Mutating a nanobody against a streptococcal LytTR regulator

The target was a LytTR family transcriptional regulator from Streptococcus, possibly a single domain of it: MLRKLPDIQEKQSLYIKSKQSTVKLYQEDIVYLESQGHQVHIYTVDGGLTITNNSLKNLEAMLDSKLFVRAHSVYIINLSHVQKVEGSLVYVTNTTLPISRSRKKEFMTALTNFIGDSLL

The starting nanobody, numbered sequentially like the target, was: EVQLVESGGGLVQAGGSLRLSCAASGSSFRFSLSRWYRQAPGKQRELVASIIRGGLTLYVDSVKGRFTISRDNAENTLYLQMNSLKPEDTAVYYCWDLSLRRNGEDYWGQGTQVTVSS

The predicted pose of the binder on its target:
Amino acid sequence: MLRKLPDIQEKQSLYIKSKQSTVKLYQEDIVYLESQGHQVHIYTVDGGLTITNNSLKNLEAMLDSKLFVRAHSVYIINLSHVQKVEGSLVYVTNTTLPISRSRKKEFMTALTNFIGDSLL
Amino acid sequence: EVQLVESGGGLVQAGGSLRLSCAASGSSFRFSLSRWYRQAPGKQRELVASIIRGGLTLYVDSVKGRFTISRDNAENTLYLQMNSLKPEDTAVYYCWDLSLRRNGEDYWGQGTQVTVSS
């Protein structure tokens, strides 16, 4: 017997000013964010890149805190895109990002809770 | 509408192998955080394995080294390869995905029966 699923929830979005336009990004497509001076580089799947005049602090407040974790003073990582963690390095699709020493315990706790369902 | 359909179960002798499949219908659906669960008669449903979009996996101790979770995004299908099966693996197996959770409630399909005889 086939069971119908509930209607699919609308994907969480992030609206970003980039140059003279507003760009809509689905948060699930964001792999990580990188601070560079007064700009943030937002890296998405399939090699996408969106650059905005903003700060990681401001963008972090707009991102799903269950998915996005500050791993470093200049990086926010989407946990759903993690391939593996070795030592203080997080591997995502096409790149490796450092985890700062002071943030590693909190990052690993968040990752473990995300993948392993802490309610087990 | 999205449907998850488990298949690939059956009767197998101890030491044997089975590959379970979880096919997702709907062209817009993409697996996010996916899991296999199992439920033996008279027992609670328990986690077997998880995989996230990036590929990181997690297994419960009782299946480590014997079971492999994987995903084919092009075919929108989640797999569980089960090797070195034991009678204790006998259960109904269910796939699950975080994107189908609504209002704190999970979606469950019919599952697929795995029976391992000695």

All the structures and changes in binding described here were predicted, not measured.

In round 1, the model said that p.Leu56Met left the interface about as strong as before. Leu56, in the binder's CDR2 loop, had rested against target Val82, Gln83, Leu111 and Ile115 and formed a backbone hydrogen bond with Val82. Methionine kept only Leu111 and Ile115, while binder Leu58 picked up target Gly116. A flexible, oily side chain seemed an adequate substitute, but the starting design remained the running best.

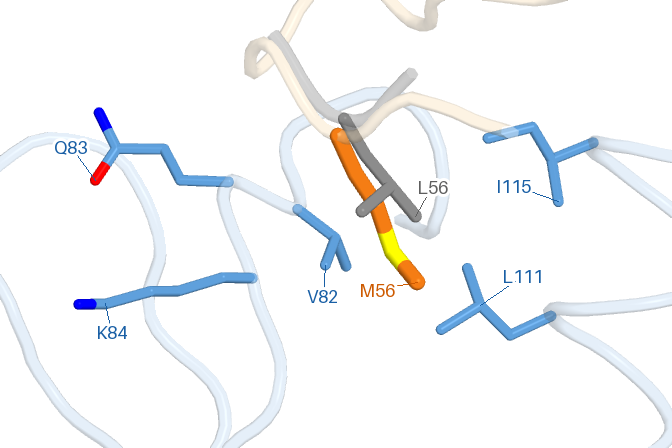
Binder p.Leu56Met beside target Val82, Gln83, Leu111 and Ile115, with the old side chain gray, the new one orange and target residues blue. These views use one predicted model apiece and draw its polar contacts as dashes; only those that persist from model to model count as bonds in the text.

Here is what p.Ile52Gly, p.Arg53His, p.Thr57Leu and p.Tyr107Phe did in round 2: they sharply lowered predicted affinity, leaving no reliable binding geometry. In CDR2, Ile52 had nestled against target Ser80, Val82, Phe114 and Ile115, and Arg53 had formed a salt bridge with target Glu28. Glycine has no side chain to fill that space, and histidine is short and mostly neutral, though neither could be blamed individually.

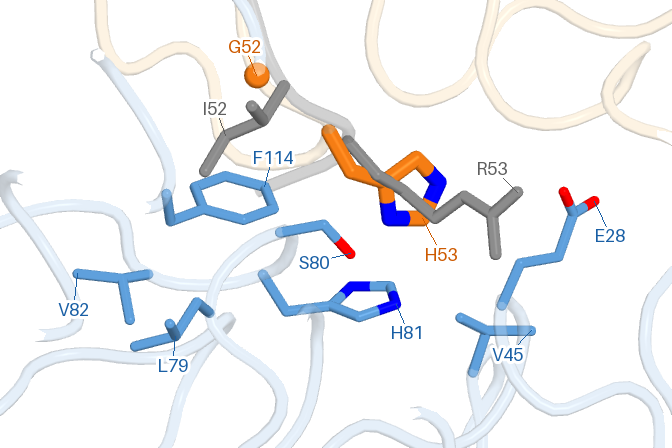
Binder p.Arg53His and p.Ile52Gly near target Glu28, Ser80, Val82 and Phe114.

After round 3's p.Ser50Ile, p.Arg53Ser, p.Leu56Tyr and p.Leu100Phe, predicted binding was far worse than that of the running best, and the nanobody could not be placed with confidence. The set removed the CDR2 Ser50 hydroxyl, which had bonded to the backbone of target Ile115, along with Arg53's charge. Either loss could have mattered.

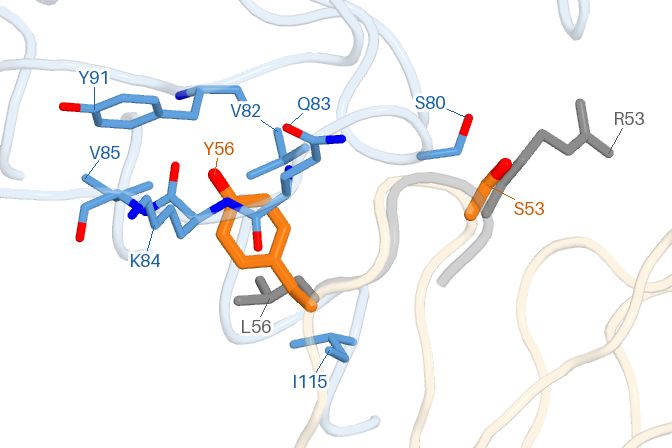
Binder p.Leu56Tyr and p.Arg53Ser, overlaid on the earlier design's pose, near target Ser80, Val82, Gln83 and Ile115.

Under p.Ile52Pro, p.Leu58Gly, p.Leu100Asp and p.Arg102Tyr in round 4, the modelled interface became much weaker, with no dependable pose. Binder Ile52 and Leu58 had both covered target Ile115, and Arg102 in CDR3 had touched target Pro6 and Asp7. Stripping away nonpolar cover while forcing a proline into CDR2 was a plausible cause.

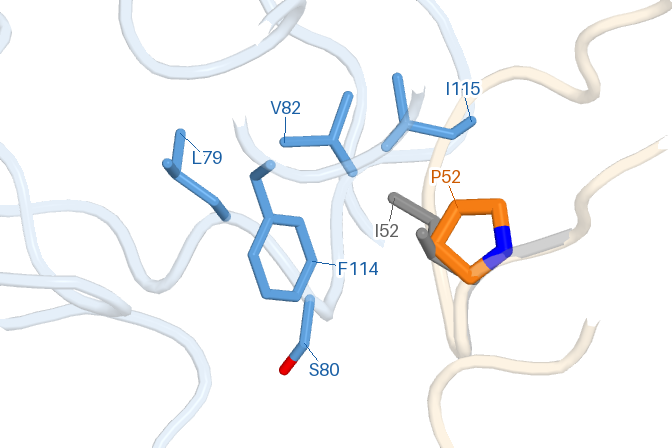
Binder p.Ile52Pro, superimposed on the earlier design's pose, near target Ser80, Val82, Phe114 and Ile115.

In round 5, owing to p.Leu33Val, the predicted complex strengthened. Leu33 in CDR1 had touched target Phe114 and Ile115, whereas the shorter valine reached only Phe114. Elsewhere, binder Val2 gained a backbone hydrogen bond with target Leu5, and binder Gln3 and Val5 met target Leu2. The benefit may have come from those framework contacts, since the local change did not explain it. This became the running best.

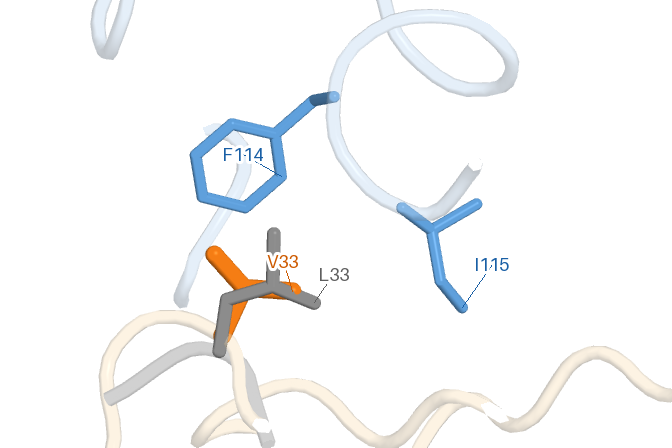
Binder p.Leu33Val next to target Phe114 and Ile115.

Benchmarked against the running best, round 6's p.Val33Leu, p.Ile52Leu and p.Ser99Ile variant ranked far higher for predicted binding. Restoring Leu33 recovered the contact with target Ile115. Leu52 kept target Ser80, Phe114 and Ile115 but let go of Val82. In CDR3, Ser99 had only grazed target Gln9, while Ile99 settled against target Ile8. A better fit between nonpolar surfaces was a reasonable inference, although the credit belonged to the set. The new running best differed from the start only by Leu52 and Ile99.

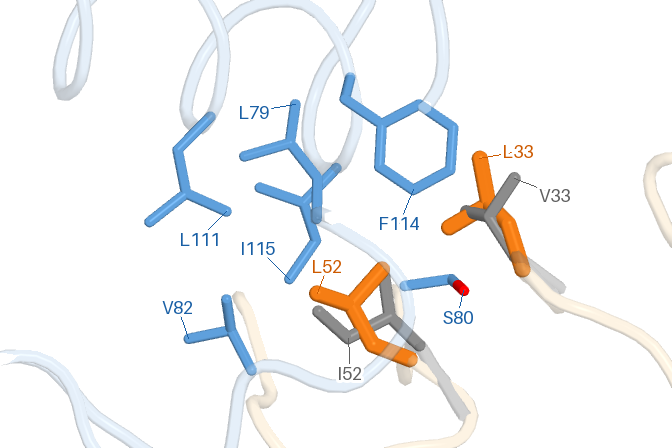
Binder p.Ile52Leu and p.Val33Leu near target Ser80, Val82, Phe114 and Ile115.

For round 7, the model said that p.Ser32Asn, p.Leu52Thr and p.Leu58Lys greatly weakened the interface. Asn32 in CDR1 merely brushed the target, as serine had. Thr52 retained leucine's partners and added a hydrogen bond to the backbone of target Val82, and Lys58 touched target Gly116 as well as Ile115. Lost contacts were therefore not the explanation. Putting polar groups against an oily patch may have cost more than the new bond repaid.

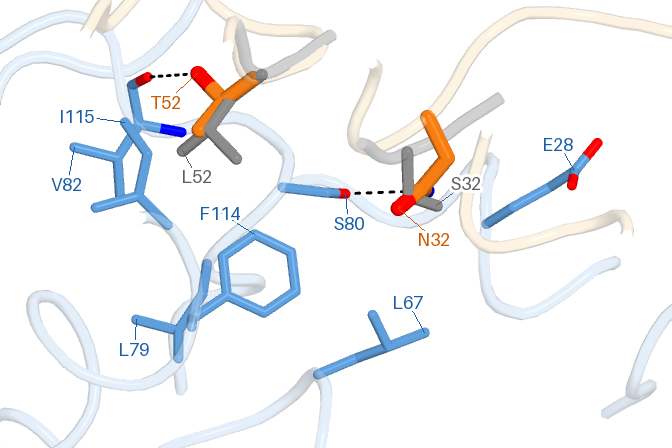
Binder p.Leu52Thr and p.Ser32Asn near target Glu28, Ser80, Val82 and Phe114.

What p.Phe31Tyr, p.Leu33Val, p.Arg53His and p.Asp106Val did in round 8 was to lower predicted affinity steeply. His53 kept the backbone bond to target Ser80 and the contact with His81, but lost the salt bridge that arginine now made with target Asp29. Val33 again fell short of target Ile115, and the pose shifted. Binder positions 31 and 106 made no lasting contact. Since Val33 had helped earlier, the missing charge was a likelier suspect, though it was not tested alone.

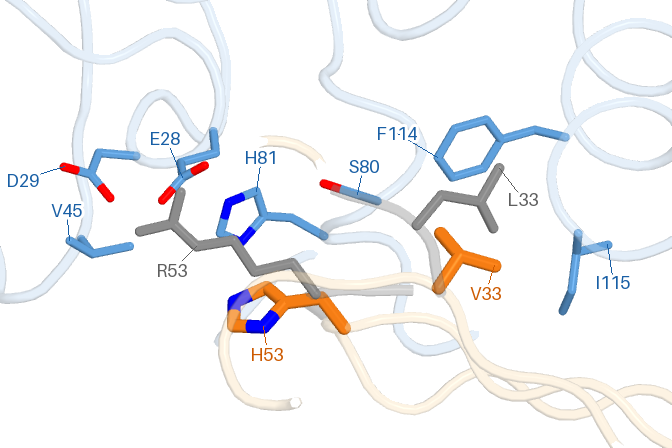
Binder p.Arg53His and p.Leu33Val near target Asp29, Ser80, His81 and Phe114.

Following p.Gly55Met in round 9, computed binding was worse than that of the running best. Gly55 in CDR2 had scarcely touched target Val82 and Gln83. Methionine leaned on Gln83, but the binder moved, breaking the backbone-to-backbone hydrogen bonds from its Arg53 and Gly54 to target Ser80 and from its Leu56 to target Val82. Glycine can adopt turns that other residues resist, and it probably helped keep this loop aligned.

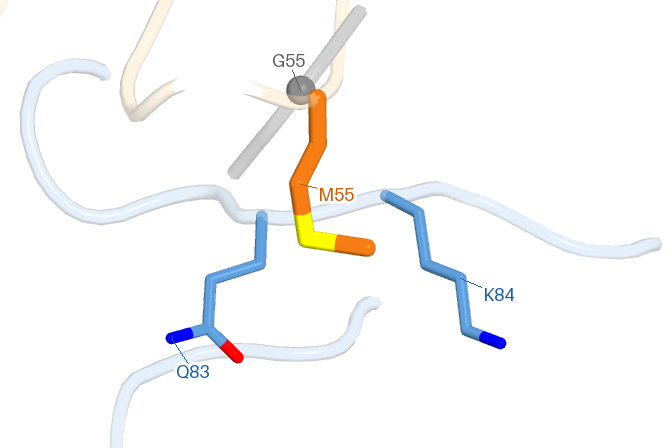
Binder p.Gly55Met beside target Gln83 and Lys84, with the old binder overlaid on the new pose.

Under round 10's p.Ser32Asn, p.Leu52Thr, p.Gly55Pro and p.Leu56Phe, the predicted interface became far weaker, and no convincing pose emerged. Binder Leu56 had been making backbone bonds with target Val82 and Gln83. A rigid proline beside it might have distorted that pairing, but the other mutations could also have contributed.

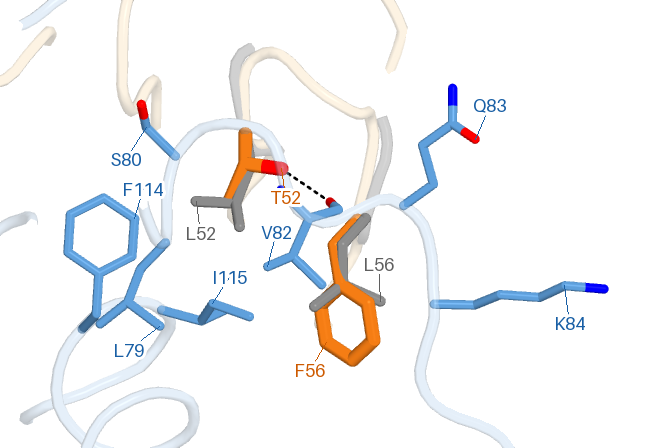
Binder p.Leu52Thr and p.Leu56Phe near target Ser80, Val82, Gln83 and Ile115.

Owing to p.Leu56Ser alone, the modelled complex in round 11 weakened greatly and had no trustworthy geometry. Serine could in principle make the same backbone bonds, but it is too small and polar to replace leucine against target Leu111 and Ile115. Together with the tolerated methionine, this suggested that nonpolar bulk was what position 56 needed to supply.

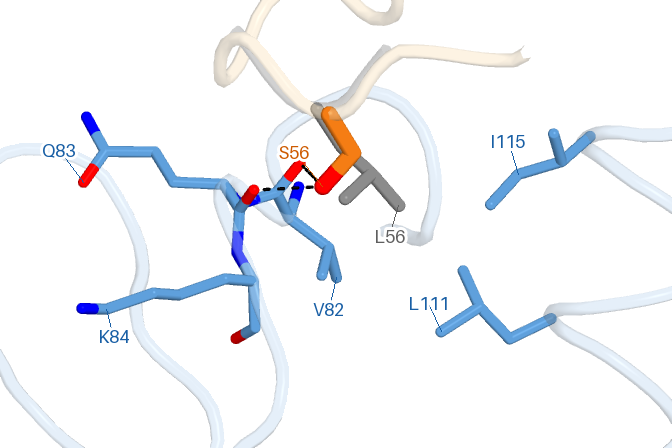
Binder p.Leu56Ser near target Val82, Gln83, Leu111 and Ile115.

Set against the running best, the p.Leu56Tyr variant of round 12 ranked lower for predicted binding. Tyrosine kept leucine's packing partners and added target Lys84, but lost the backbone bond to Gln83. Despite some gains elsewhere, binder Leu33 and Arg35 both lost their hold on target Phe114. The broad ring apparently fitted less well than leucine, though better than serine.

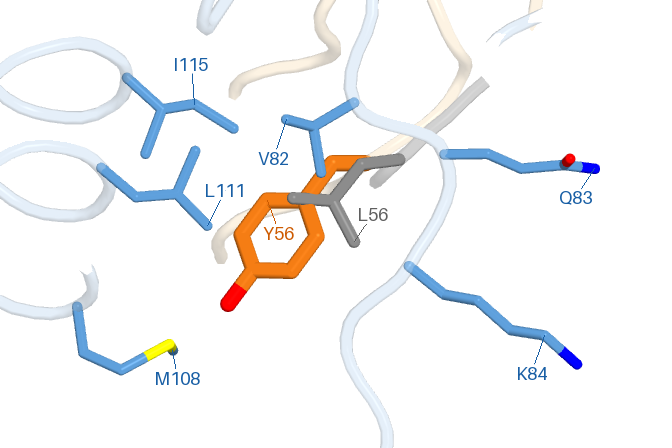
Binder p.Leu56Tyr near target Gln83, Lys84, Leu111 and Ile115.

In round 13, the model said that p.Ser28Thr, p.Ile99Glu, p.Gly104Ser and p.Glu105Ile strengthened the interface. In CDR3, Glu99 traded isoleucine's contact with target Ile8 for a backbone hydrogen bond with target Gln9, while sitting near the like-charged target Glu28. The other mutated positions, in CDR1 and CDR3, had no steady contact before or after. With a new bond offset by possible repulsion, the contacts did not clearly explain the gain. All four mutations went into the new running best.

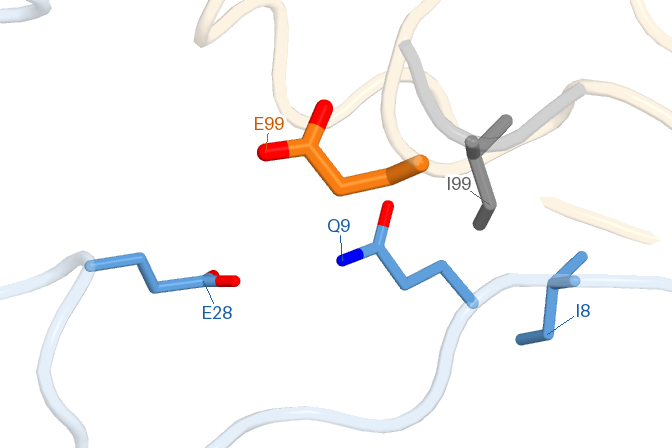
Binder p.Ile99Glu near target Ile8, Gln9 and Glu28.

Here is what p.Ser32Tyr, p.Leu33Phe, p.Arg53Phe and p.Leu100Ser did in round 14: they cut predicted affinity heavily. Tyr32 gained a hydrogen bond to target Ser80, and Phe33 kept leucine's partners. However, Phe53 could not pair with target Asp29, and Ser100 left target Ile8 for Glu28. The pose shifted, and binder Arg30 in CDR1 lost its salt bridge to target Glu28. The added rings seemingly could not compensate for the lost charge pairs.

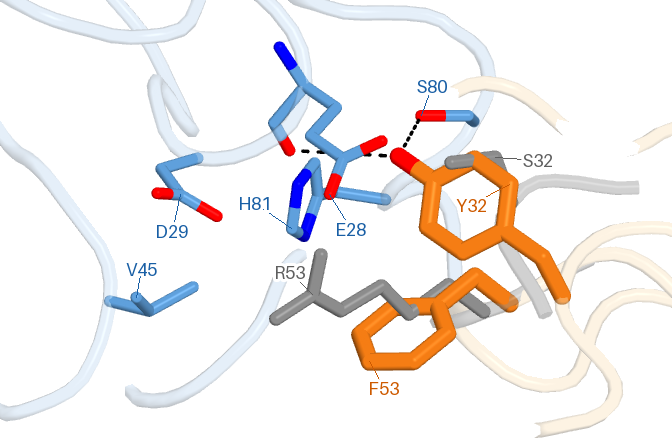
Binder p.Arg53Phe and p.Ser32Tyr near target Glu28, Asp29, Ser80 and His81.

With p.Ser32Asn, p.Leu33Glu, p.Thr57Met and p.Arg101Phe in round 15, expected binding was much worse than that of the running best, and the pose was uncertain. Of the binder residues replaced, only Leu33 had made substantial contact. Placing a negative charge against target Phe114 and Ile115 was thus the most plausible problem.

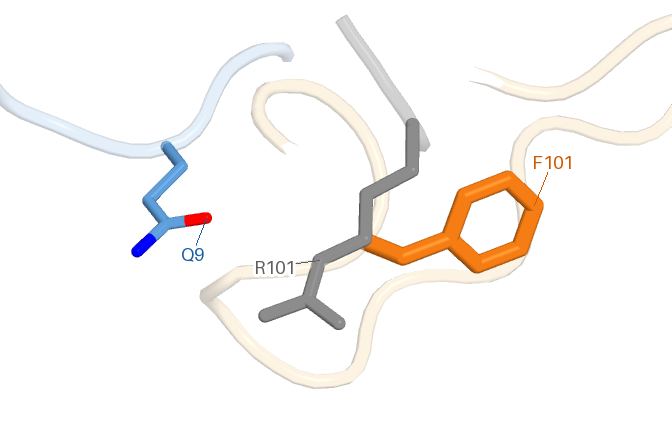
Binder p.Arg101Phe near target Gln9, with the variant laid over the earlier design's pose.

Under p.Arg30His, p.Leu33Trp, p.Leu52Ile and p.Arg102Lys in round 16, the computed interface became far weaker, without a credible pose. Binder Arg30 had bonded to the backbone of target Gln9, touched Lys11 and paired with Glu28. Histidine lacks its reach and dependable charge, and tryptophan may have crowded target Phe114 and Ile115. The effects could not be separated.

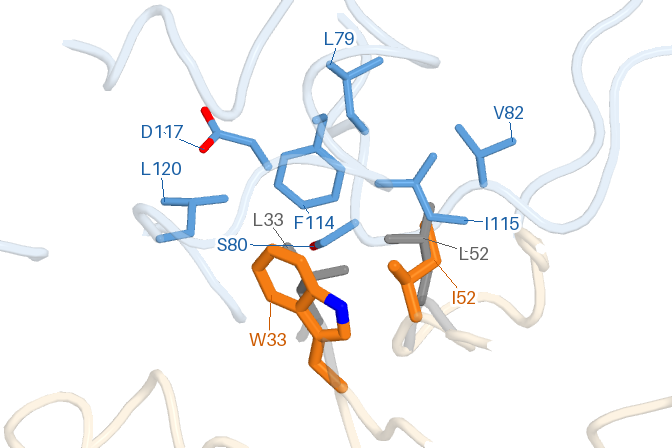
Binder p.Leu52Ile and p.Leu33Trp near target Ser80, Phe114 and Ile115.

In round 17, owing to p.Leu52Thr, p.Leu56Phe, p.Glu99Ser and p.Ile105Ala, the predicted complex weakened greatly. Thr52 again bonded to the backbone of target Val82. Phe56, like tyrosine earlier, reached target Lys84 but lost the backbone bond to Gln83. Ser99 gave up target Gln9, Ala105 made no steady contact, and the binder shifted. Poorer backbone pairing in CDR2 and CDR3 may have outweighed the additions.

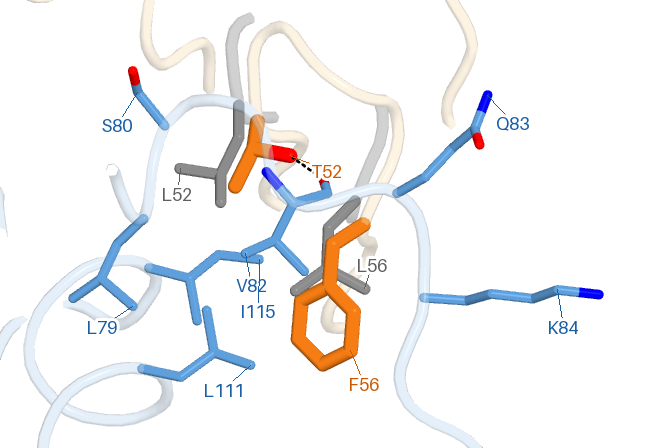
Binder p.Leu56Phe and p.Leu52Thr near target Val82, Gln83, Lys84 and Ile115.

Benchmarked against the running best, round 18's p.Leu33Tyr, p.Arg35Glu and p.Leu58Ala variant ranked far lower for predicted binding and could not be positioned reliably. Arg35 in CDR1 had bonded to the backbone of target Phe114 and Gly116 and formed a salt bridge with Asp117. Reversing its charge probably turned attraction into repulsion, while the other mutations altered both leucines flanking target Ile115.

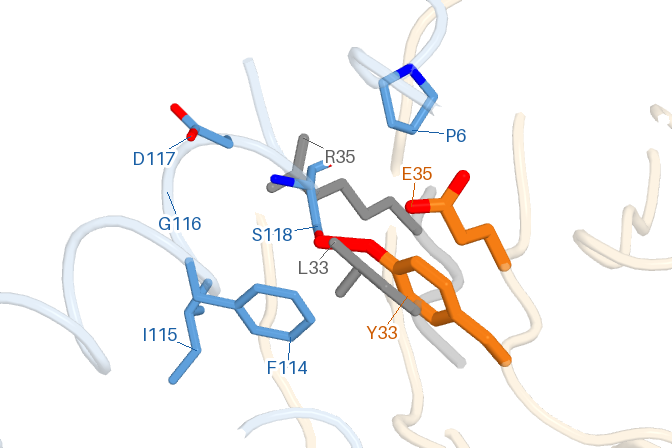
Binder p.Arg35Glu and p.Leu33Tyr near target Phe114, Ile115, Gly116 and Asp117.

The best design overall came from round 13 and carried p.Ser28Thr, p.Ile52Leu, p.Ser99Glu, p.Gly104Ser and p.Glu105Ile relative to the start. It had a confidently modelled interface and was predicted to bind far better than the starting nanobody.

Its sequence was: EVQLVESGGGLVQAGGSLRLSCAASGSTFRFSLSRWYRQAPGKQRELVASILRGGLTLYVDSVKGRFTISRDNAENTLYLQMNSLKPEDTAVYYCWDLELRRNSIDYWGQGTQVTVSS

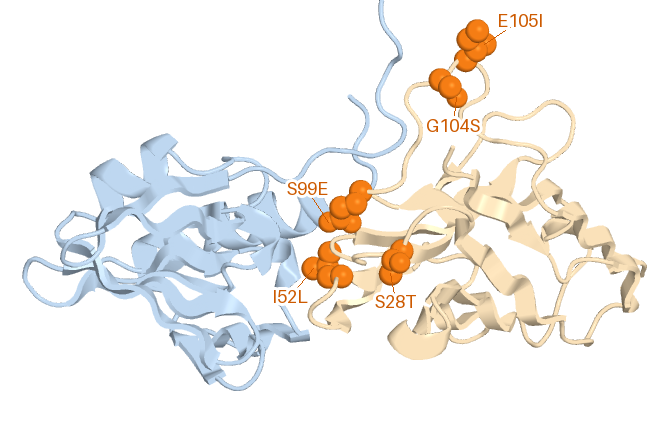
The whole final complex, with the target pale blue, the binder pale orange and side chains that differ from the start as orange spheres.

The predictions favored medium-sized, nonpolar side chains over the target's helical patch of Leu111, Phe114 and Ile115, supplied by leucines at binder positions 33, 52, 56 and 58. The evidence was clearest at 56, where methionine was tolerated, tyrosine was worse and serine far worse. Position 33 also accepted valine in the starting design. The models favored keeping CDR2's backbone paired with target Ser80, Val82 and Gln83, with glycine at binder position 55 and Ser50 bonding to the backbone of target Ile115.

Around that core, the best design set binder Arg30, Arg35 and Arg53 against target Glu28, Asp117 and Asp29, respectively, while binder Glu99 and Leu100 held target Gln9 and Ile8. Those arginines were only ever replaced alongside other residues, but every such variant fared far worse. The predictions argued against removing those charges, putting polar residues or large rings on the oily patch, and adding contacts at the expense of CDR2's backbone bonds.